Interviewer: The target is a Bacillales CxxH/CxxC protein of the BA_5709 family: MAWMLCKCGETLSTVQVPNEIELYVYTDFEMDEINAMEINDPLDIPDPERDVWRCPHCERIHVFDGDKVIKTYVLEEDEEEENGEK

The starting design is a 91-residue minibinder: NNMQRDPSVKYKDYIVELSRAAEEFMKKEGLESIKKLAEKVLEGYRAGAPEVKVTFPDGLEYIAKIYRMFNKIDVEVLLNGKTAFTVAIKK

Computed backbone of the complex, before any changes:
Amino acid sequence: MAWMLCKCGETLSTVQVPNEIELYVYTDFEMDEINAMEINDPLDIPDPERDVWRCPHCERIHVFDGDKVIKTYVLEEDEEEENGEK
Amino acid sequence: NNMQRDPSVKYKDYIVELSRAAEEFMKKEGLESIKKLAEKVLEGYRAGAPEVKVTFPDGLEYIAKIYRMFNKIDVEVLLNGKTAFTVAIKK
């Protein structure tokens, strides 16, 4: 199992089964390689080259190379402003 | 911020990824208990069973619930109806 501290302060962990953290993201090239394999058991399917996690609190998406975060995508800012009584 | 990984145990051609609670269980009940768990879970997985019963050196009967994920087996190990620990089994 694994964990990281998200930039928003949330701890992301894979201990829960299932969890909202882990995404399975394959490129078309990776899918082409998988489709060419003789798969007899789901366990034979290789992991994606990159691990991808989503923070359920702030919606950041973290892309890993091994254990290292190489990219973090942040939800694009909405130009709509809250114009309430505040 | 980098990912931090818990330890893993090798069993045959499989890797058993431990939660922290599973690591604490292994410290108490030994490495062979994790291998016994993996053996029983794989046996149940191949048989299409939703769960298996396993007794460890503590003399207690655990229930290992088998979750068939995309390319791994997630395992929730219960004692008296409460989750004691989790592991994942991968090739």

Where do they meet?

Designer: The binder's N-terminal loop lies against target Trp3, Trp53, Phe64 and Asp67. Its sheet and other loops reach target Val17, Tyr24 and the acidic stretch around Leu43. All structures and outcomes here are computed, not measured. Swaps are in the binder, and the partners I name are the target's.

Interviewer: What happens with N1Y, R5Y and K91L together?

Designer: Asn1 hydrogen-bonds to Leu5, Arg5 pairs with Asp51 and Asp67, and Lys91 pairs with Asp44. The candidate is inferior by the score, so the start remains the baseline. Tyr1 touches Lys7, Tyr5 bonds to the Gly66 and Asp67 backbone, and Leu91 only touches Leu43. Lost salt bridges may be responsible.

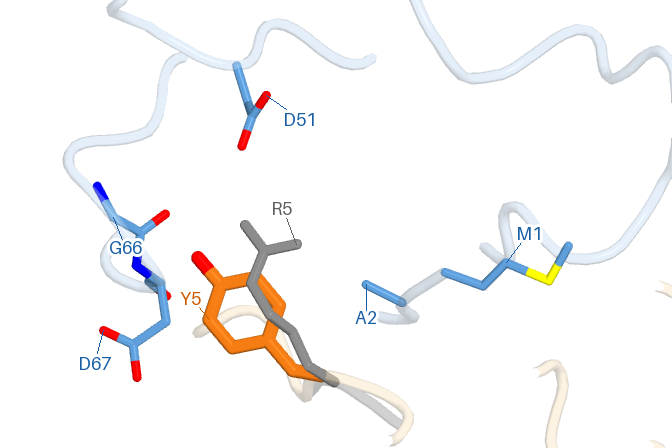
R5Y near target Asp51, Gly66 and Asp67, with the old side chain gray, the new orange and target residues blue. Only one of the repeated predictions is pictured each time, with dashes for its possible hydrogen bonds; some don't hold up in repeat predictions, and the text doesn't count them.

Interviewer: And K90Q?

Designer: Lys90, on a strand, forms a salt bridge with Asp47. The score holds steady and the baseline stays. Gln90 hydrogen-bonds to the same aspartate, which apparently suffices.

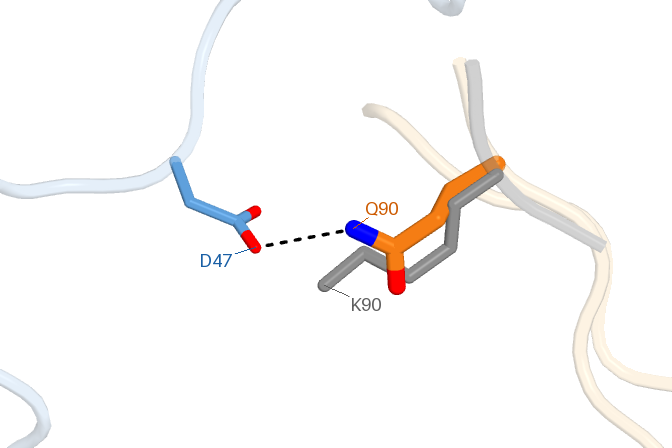
K90Q beside target Asp47.

Interviewer: What about K90R?

Designer: This replaces the same partner of Asp47, again with no real change. Arg90 preserves the salt bridge, and we keep lysine.

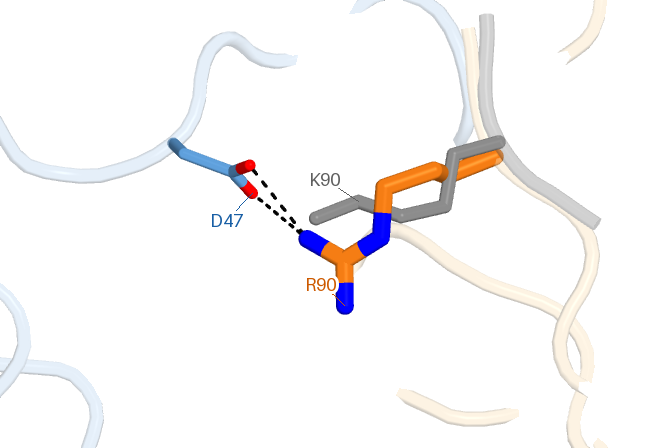
K90R beside target Asp47.

Interviewer: How does M3R fare?

Designer: Met3 rests against Ala2, Trp53, Phe64 and Asp67. The swap is predicted to improve binding and enters the baseline. Arg3 retains the aromatic contacts, bridges to Asp51 and Asp67, and bonds to the Gly66 backbone, while binder Arg5 releases Asp51. Arginine probably suits this spot because its long chain covers the rings while its charged tip reaches the acids.

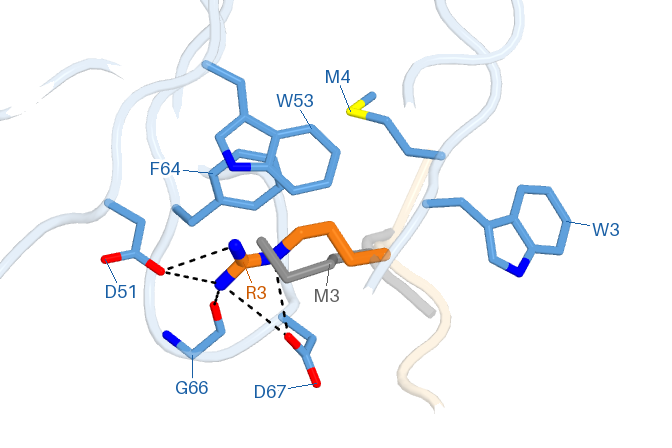
M3R among target Asp51, Trp53, Phe64 and Asp67.

Interviewer: Next door, N2D?

Designer: Asn2 leans on Lys68. The result is level, so it isn't adopted. Asp2 adds a hydrogen bond to the Val69 backbone but forms no salt bridge with Lys68.

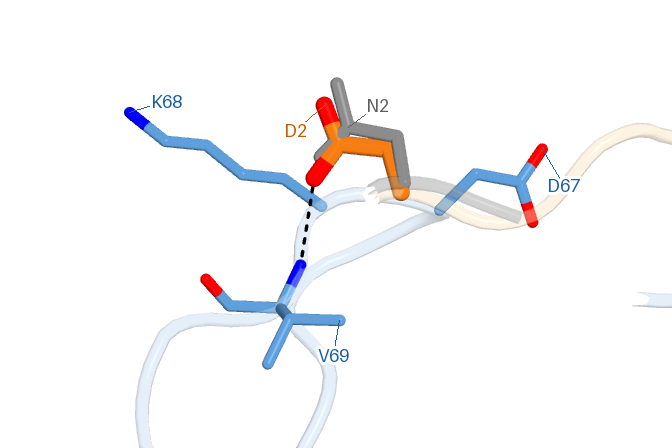
N2D near target Lys68 and Val69.

Interviewer: And K91Q, at the C-terminus?

Designer: Lys91 touches Leu43 and pairs with Asp44. This swap is predicted to impair binding, so lysine stays. Gln91 keeps only Leu43, as leucine does, suggesting that positive charge matters here.

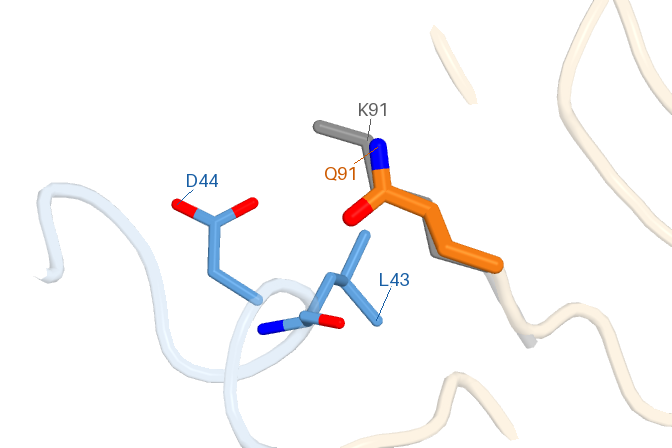
K91Q beside target Leu43 and Asp44.

Interviewer: What about combining N2E, F70I and K91R?

Designer: Asn2 touches Lys68, Lys91 pairs with Asp44, and Phe70, in a loop, lies against Tyr24, Tyr26 and Ile45. The candidate is superior by the score and becomes the baseline. Glu2 touches Asp67 and Lys68, Ile70 keeps Tyr24 and Ile45, and Arg91 bridges both Asp41 and Asp44. Arginine's broader charged group may help, though this candidate cannot separate the swaps.

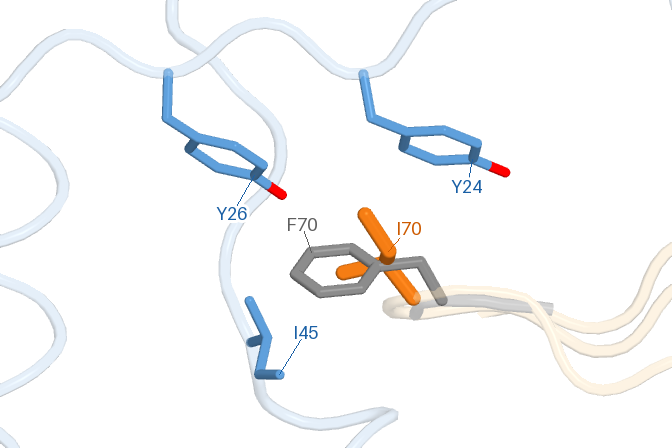
F70I near target Tyr24, Tyr26 and Ile45.

Interviewer: What does S19A do?

Designer: Ser19 sits in a loop against Val15. Replacing it is predicted to impair binding greatly, and serine stays. The variant has no reliable placement on the target. One modest contact doesn't explain that; perhaps the hydroxyl supports the binder's loop.

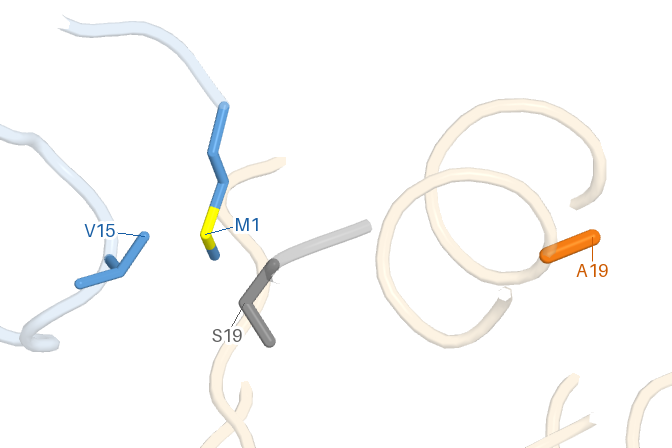
S19A, laid onto the baseline's pose, near target Met1 and Val15.

Interviewer: How about L18M, M69F and K72Y?

Designer: Leu18 grazes Met1, Met69 touches Pro18, and Lys72 pairs with Glu22. The set is far inferior by the score and is dropped. Met18 and Phe69 keep the old partners, but Tyr72 trades the salt bridge for contact with Tyr24. That trade is a plausible, unproven cause.

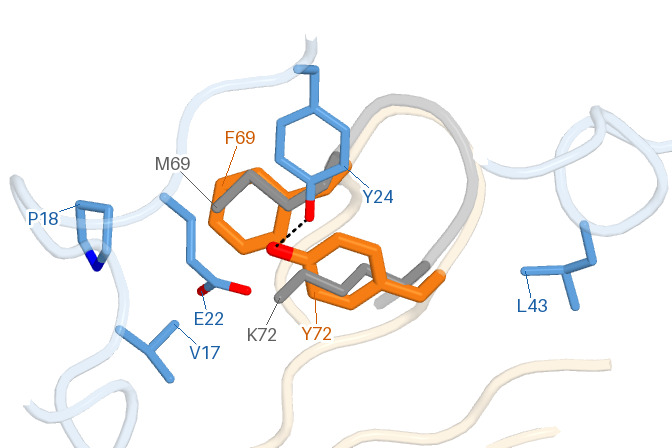
K72Y and M69F near target Pro18, Glu22 and Tyr24.

Interviewer: And R3H with E17M and I70L?

Designer: Arg3 bridges Asp51 and Asp67, Glu17 bonds to the Met1 backbone, and Ile70 touches Tyr24 and Ile45. Together the swaps are predicted to impair binding, so none is kept. His3 retains the aromatic contacts without the salt bridges, Met17 loses the hydrogen bond, and Leu70 adds Tyr26. The polar losses seem the likeliest cost.

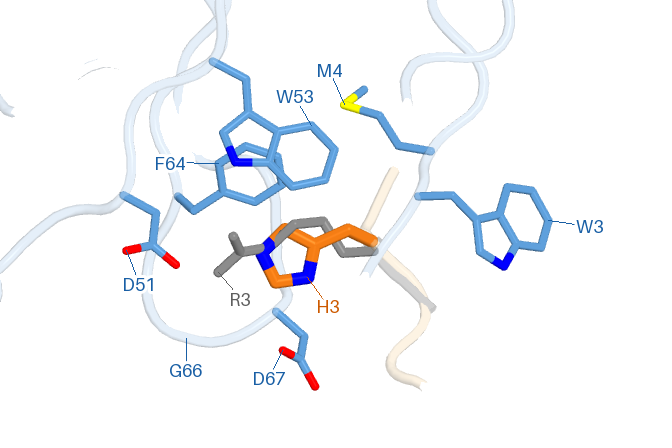
R3H among target Asp51, Trp53, Phe64 and Asp67.

Interviewer: What about R3E alone?

Designer: Arg3 spans those rings and aspartates. This candidate is far inferior by the score, so arginine remains. Glu3 still touches Trp53 and Phe64 but puts negative charge near Asp51, probably turning attraction into repulsion.

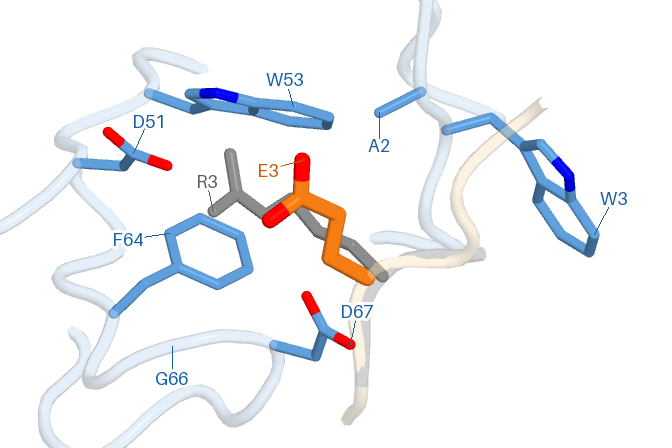
R3E among target Asp51, Trp53, Phe64 and Asp67.

Interviewer: And R5A?

Designer: Arg5 pairs with Asp67. The score barely moves, and the baseline stands. Ala5 only brushes Met1, Ala2 and Asp67. With binder Arg3 engaging that aspartate, Arg5 may be redundant.

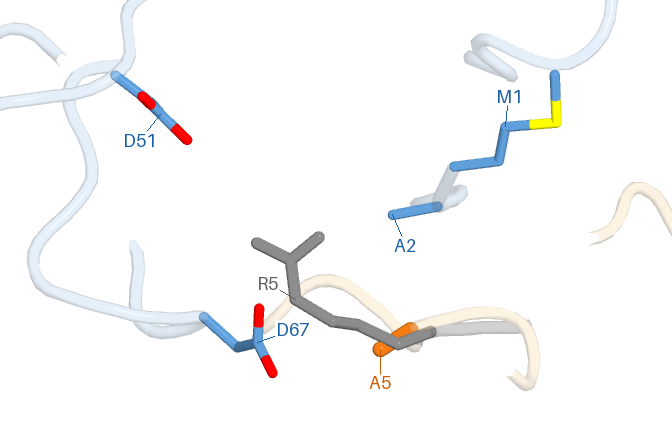
R5A near target Met1, Ala2 and Asp67.

Interviewer: What comes of N1M, L18N and L42I?

Designer: Asn1 bonds to the Leu5 and Val69 backbones, Leu18 skims Met1, and Leu42, in a helix, hardly reaches Leu43. The outcome is a tie, leaving the baseline alone. The binder's new Met1 touches Met4, Lys7, His62 and Val69 but loses Leu5. Asn18 forms a backbone bond with target Met1, and Ile42 has no stable partner. Gains and losses may cancel.

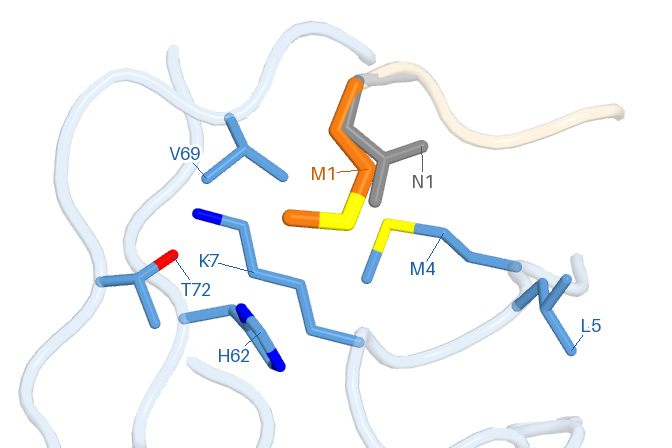
N1M near target Met4, Leu5, Lys7, His62 and Val69.

Interviewer: How do E17V, I73Y and E76Y fare?

Designer: All sit on strands: Glu17 bonds to Met1, Ile73 rests on Leu43, and Glu76 grazes Val17. They are predicted to impair binding severely and are discarded. No dependable pose emerges, so contacts can't identify the cause. Tyrosine might crowd Leu43, or the lost hydrogen bond might matter.

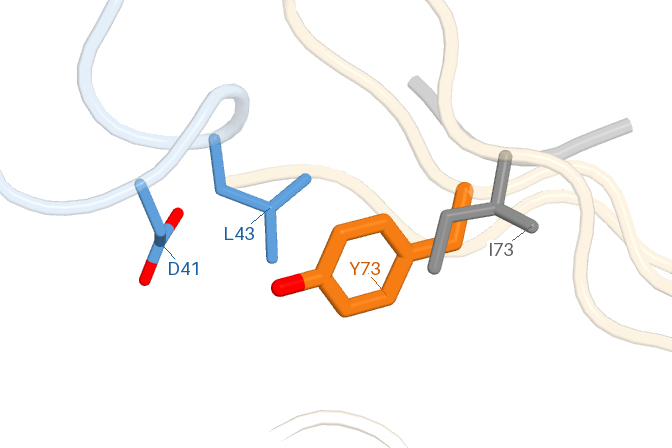
I73Y near target Asp41 and Leu43.

Interviewer: And Q4Y?

Designer: Gln4 lies against Trp3, bonded backbone to backbone. The score is essentially unchanged, and glutamine stays. Tyr4 makes the same contacts, so the main chain probably does the work.

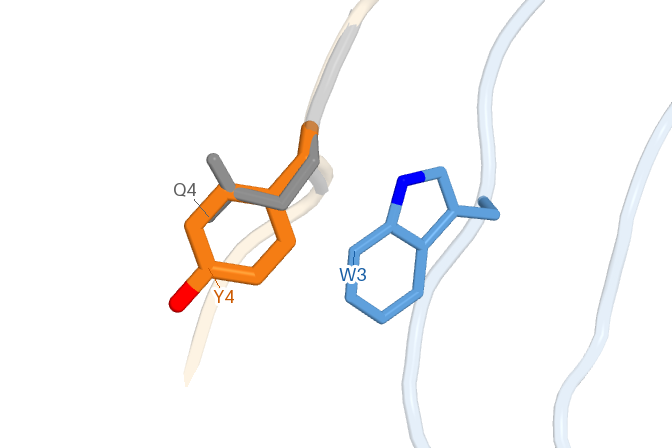
Q4Y beside target Trp3.

Interviewer: What about E76D?

Designer: Glu76 scarcely reaches Val17. Shortening it makes no appreciable difference, so it stays. Asp76 is just as peripheral.

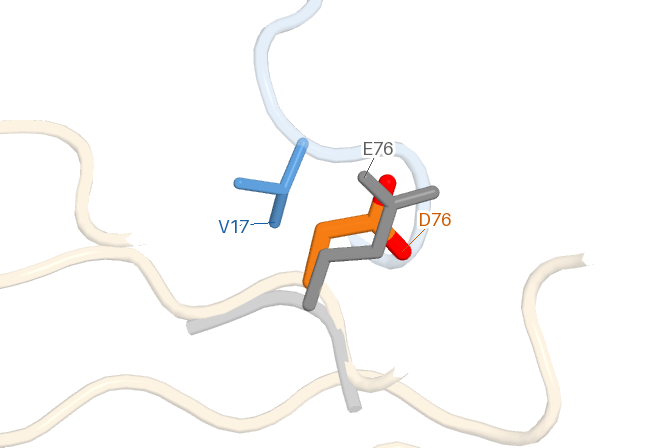
E76D near target Val17.

Interviewer: And E2Q?

Designer: Glu2 touches Asp67 and Lys68. The candidate scores on a par with the baseline and isn't kept. Gln2 touches only Asp67, suggesting the charge is dispensable.

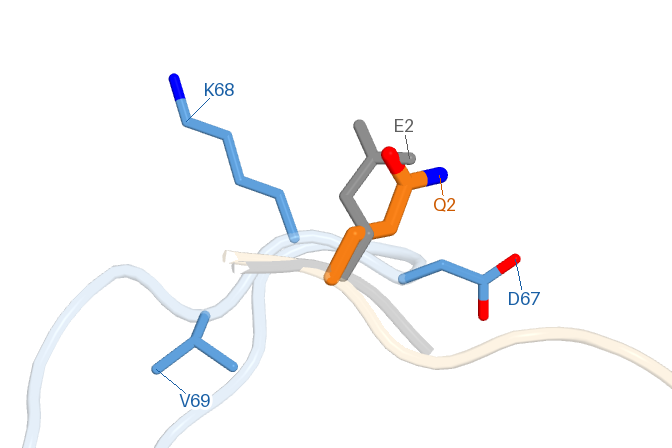
E2Q near target Asp67 and Lys68.

Interviewer: What about reverting with E2N?

Designer: This replaces the same glutamate beside Asp67 and Lys68. It also comes out even, and Glu2 stays. Asn2 touches only Lys68. The earlier combined gain therefore probably comes from F70I, K91R or both.

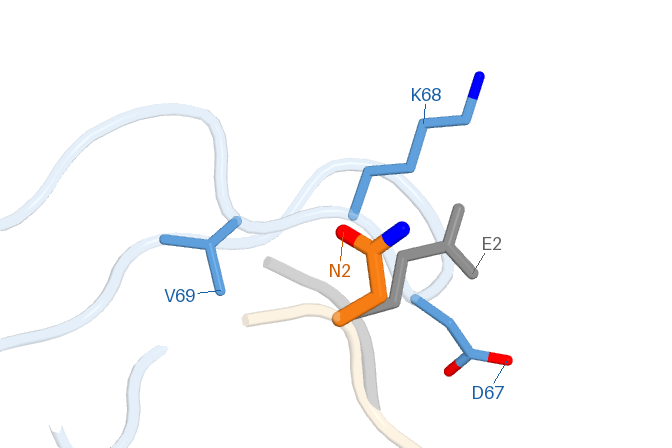
E2N near target Asp67 and Lys68.

Interviewer: Which design is best overall?

Designer: The one carrying N2E, M3R, F70I and K91R, which is far superior to the start by the score and has a confidently predicted interface: NERQRDPSVKYKDYIVELSRAAEEFMKKEGLESIKKLAEKVLEGYRAGAPEVKVTFPDGLEYIAKIYRMINKIDVEVLLNGKTAFTVAIKR

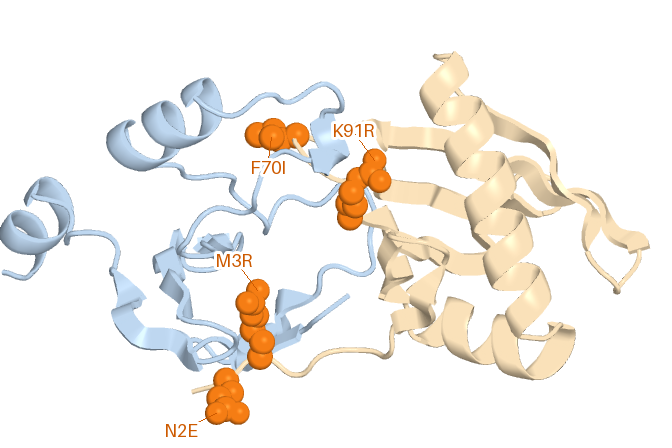
The final complex, with the target pale blue, the binder pale orange and side chains that differ from the start as orange spheres.

Interviewer: So what does this target want?

Designer: The predictions favor positive charge at its acidic patches. The clearest case is arginine at binder position 3, covering Trp53 and Phe64 while reaching Asp51 and Asp67. Position 91 also favors a positive side chain beside Asp41 and Asp44, and Lys72 opposite Glu22 looks worth keeping, on weaker evidence.

Around these, the best design pairs its N-terminal backbone with the target's and places hydrophobic Ile70 against Tyr24 and Ile45, and Ile73 against Leu43. Binder positions 2, 4, 5 and 90 tolerate the single swaps tried.

The predictions argue against an acid at binder position 3, a neutral residue at 91 and alanine at 19. Replacing Glu17 or putting tyrosine at 72 or 73 also looks risky, though those swaps appear only in combinations.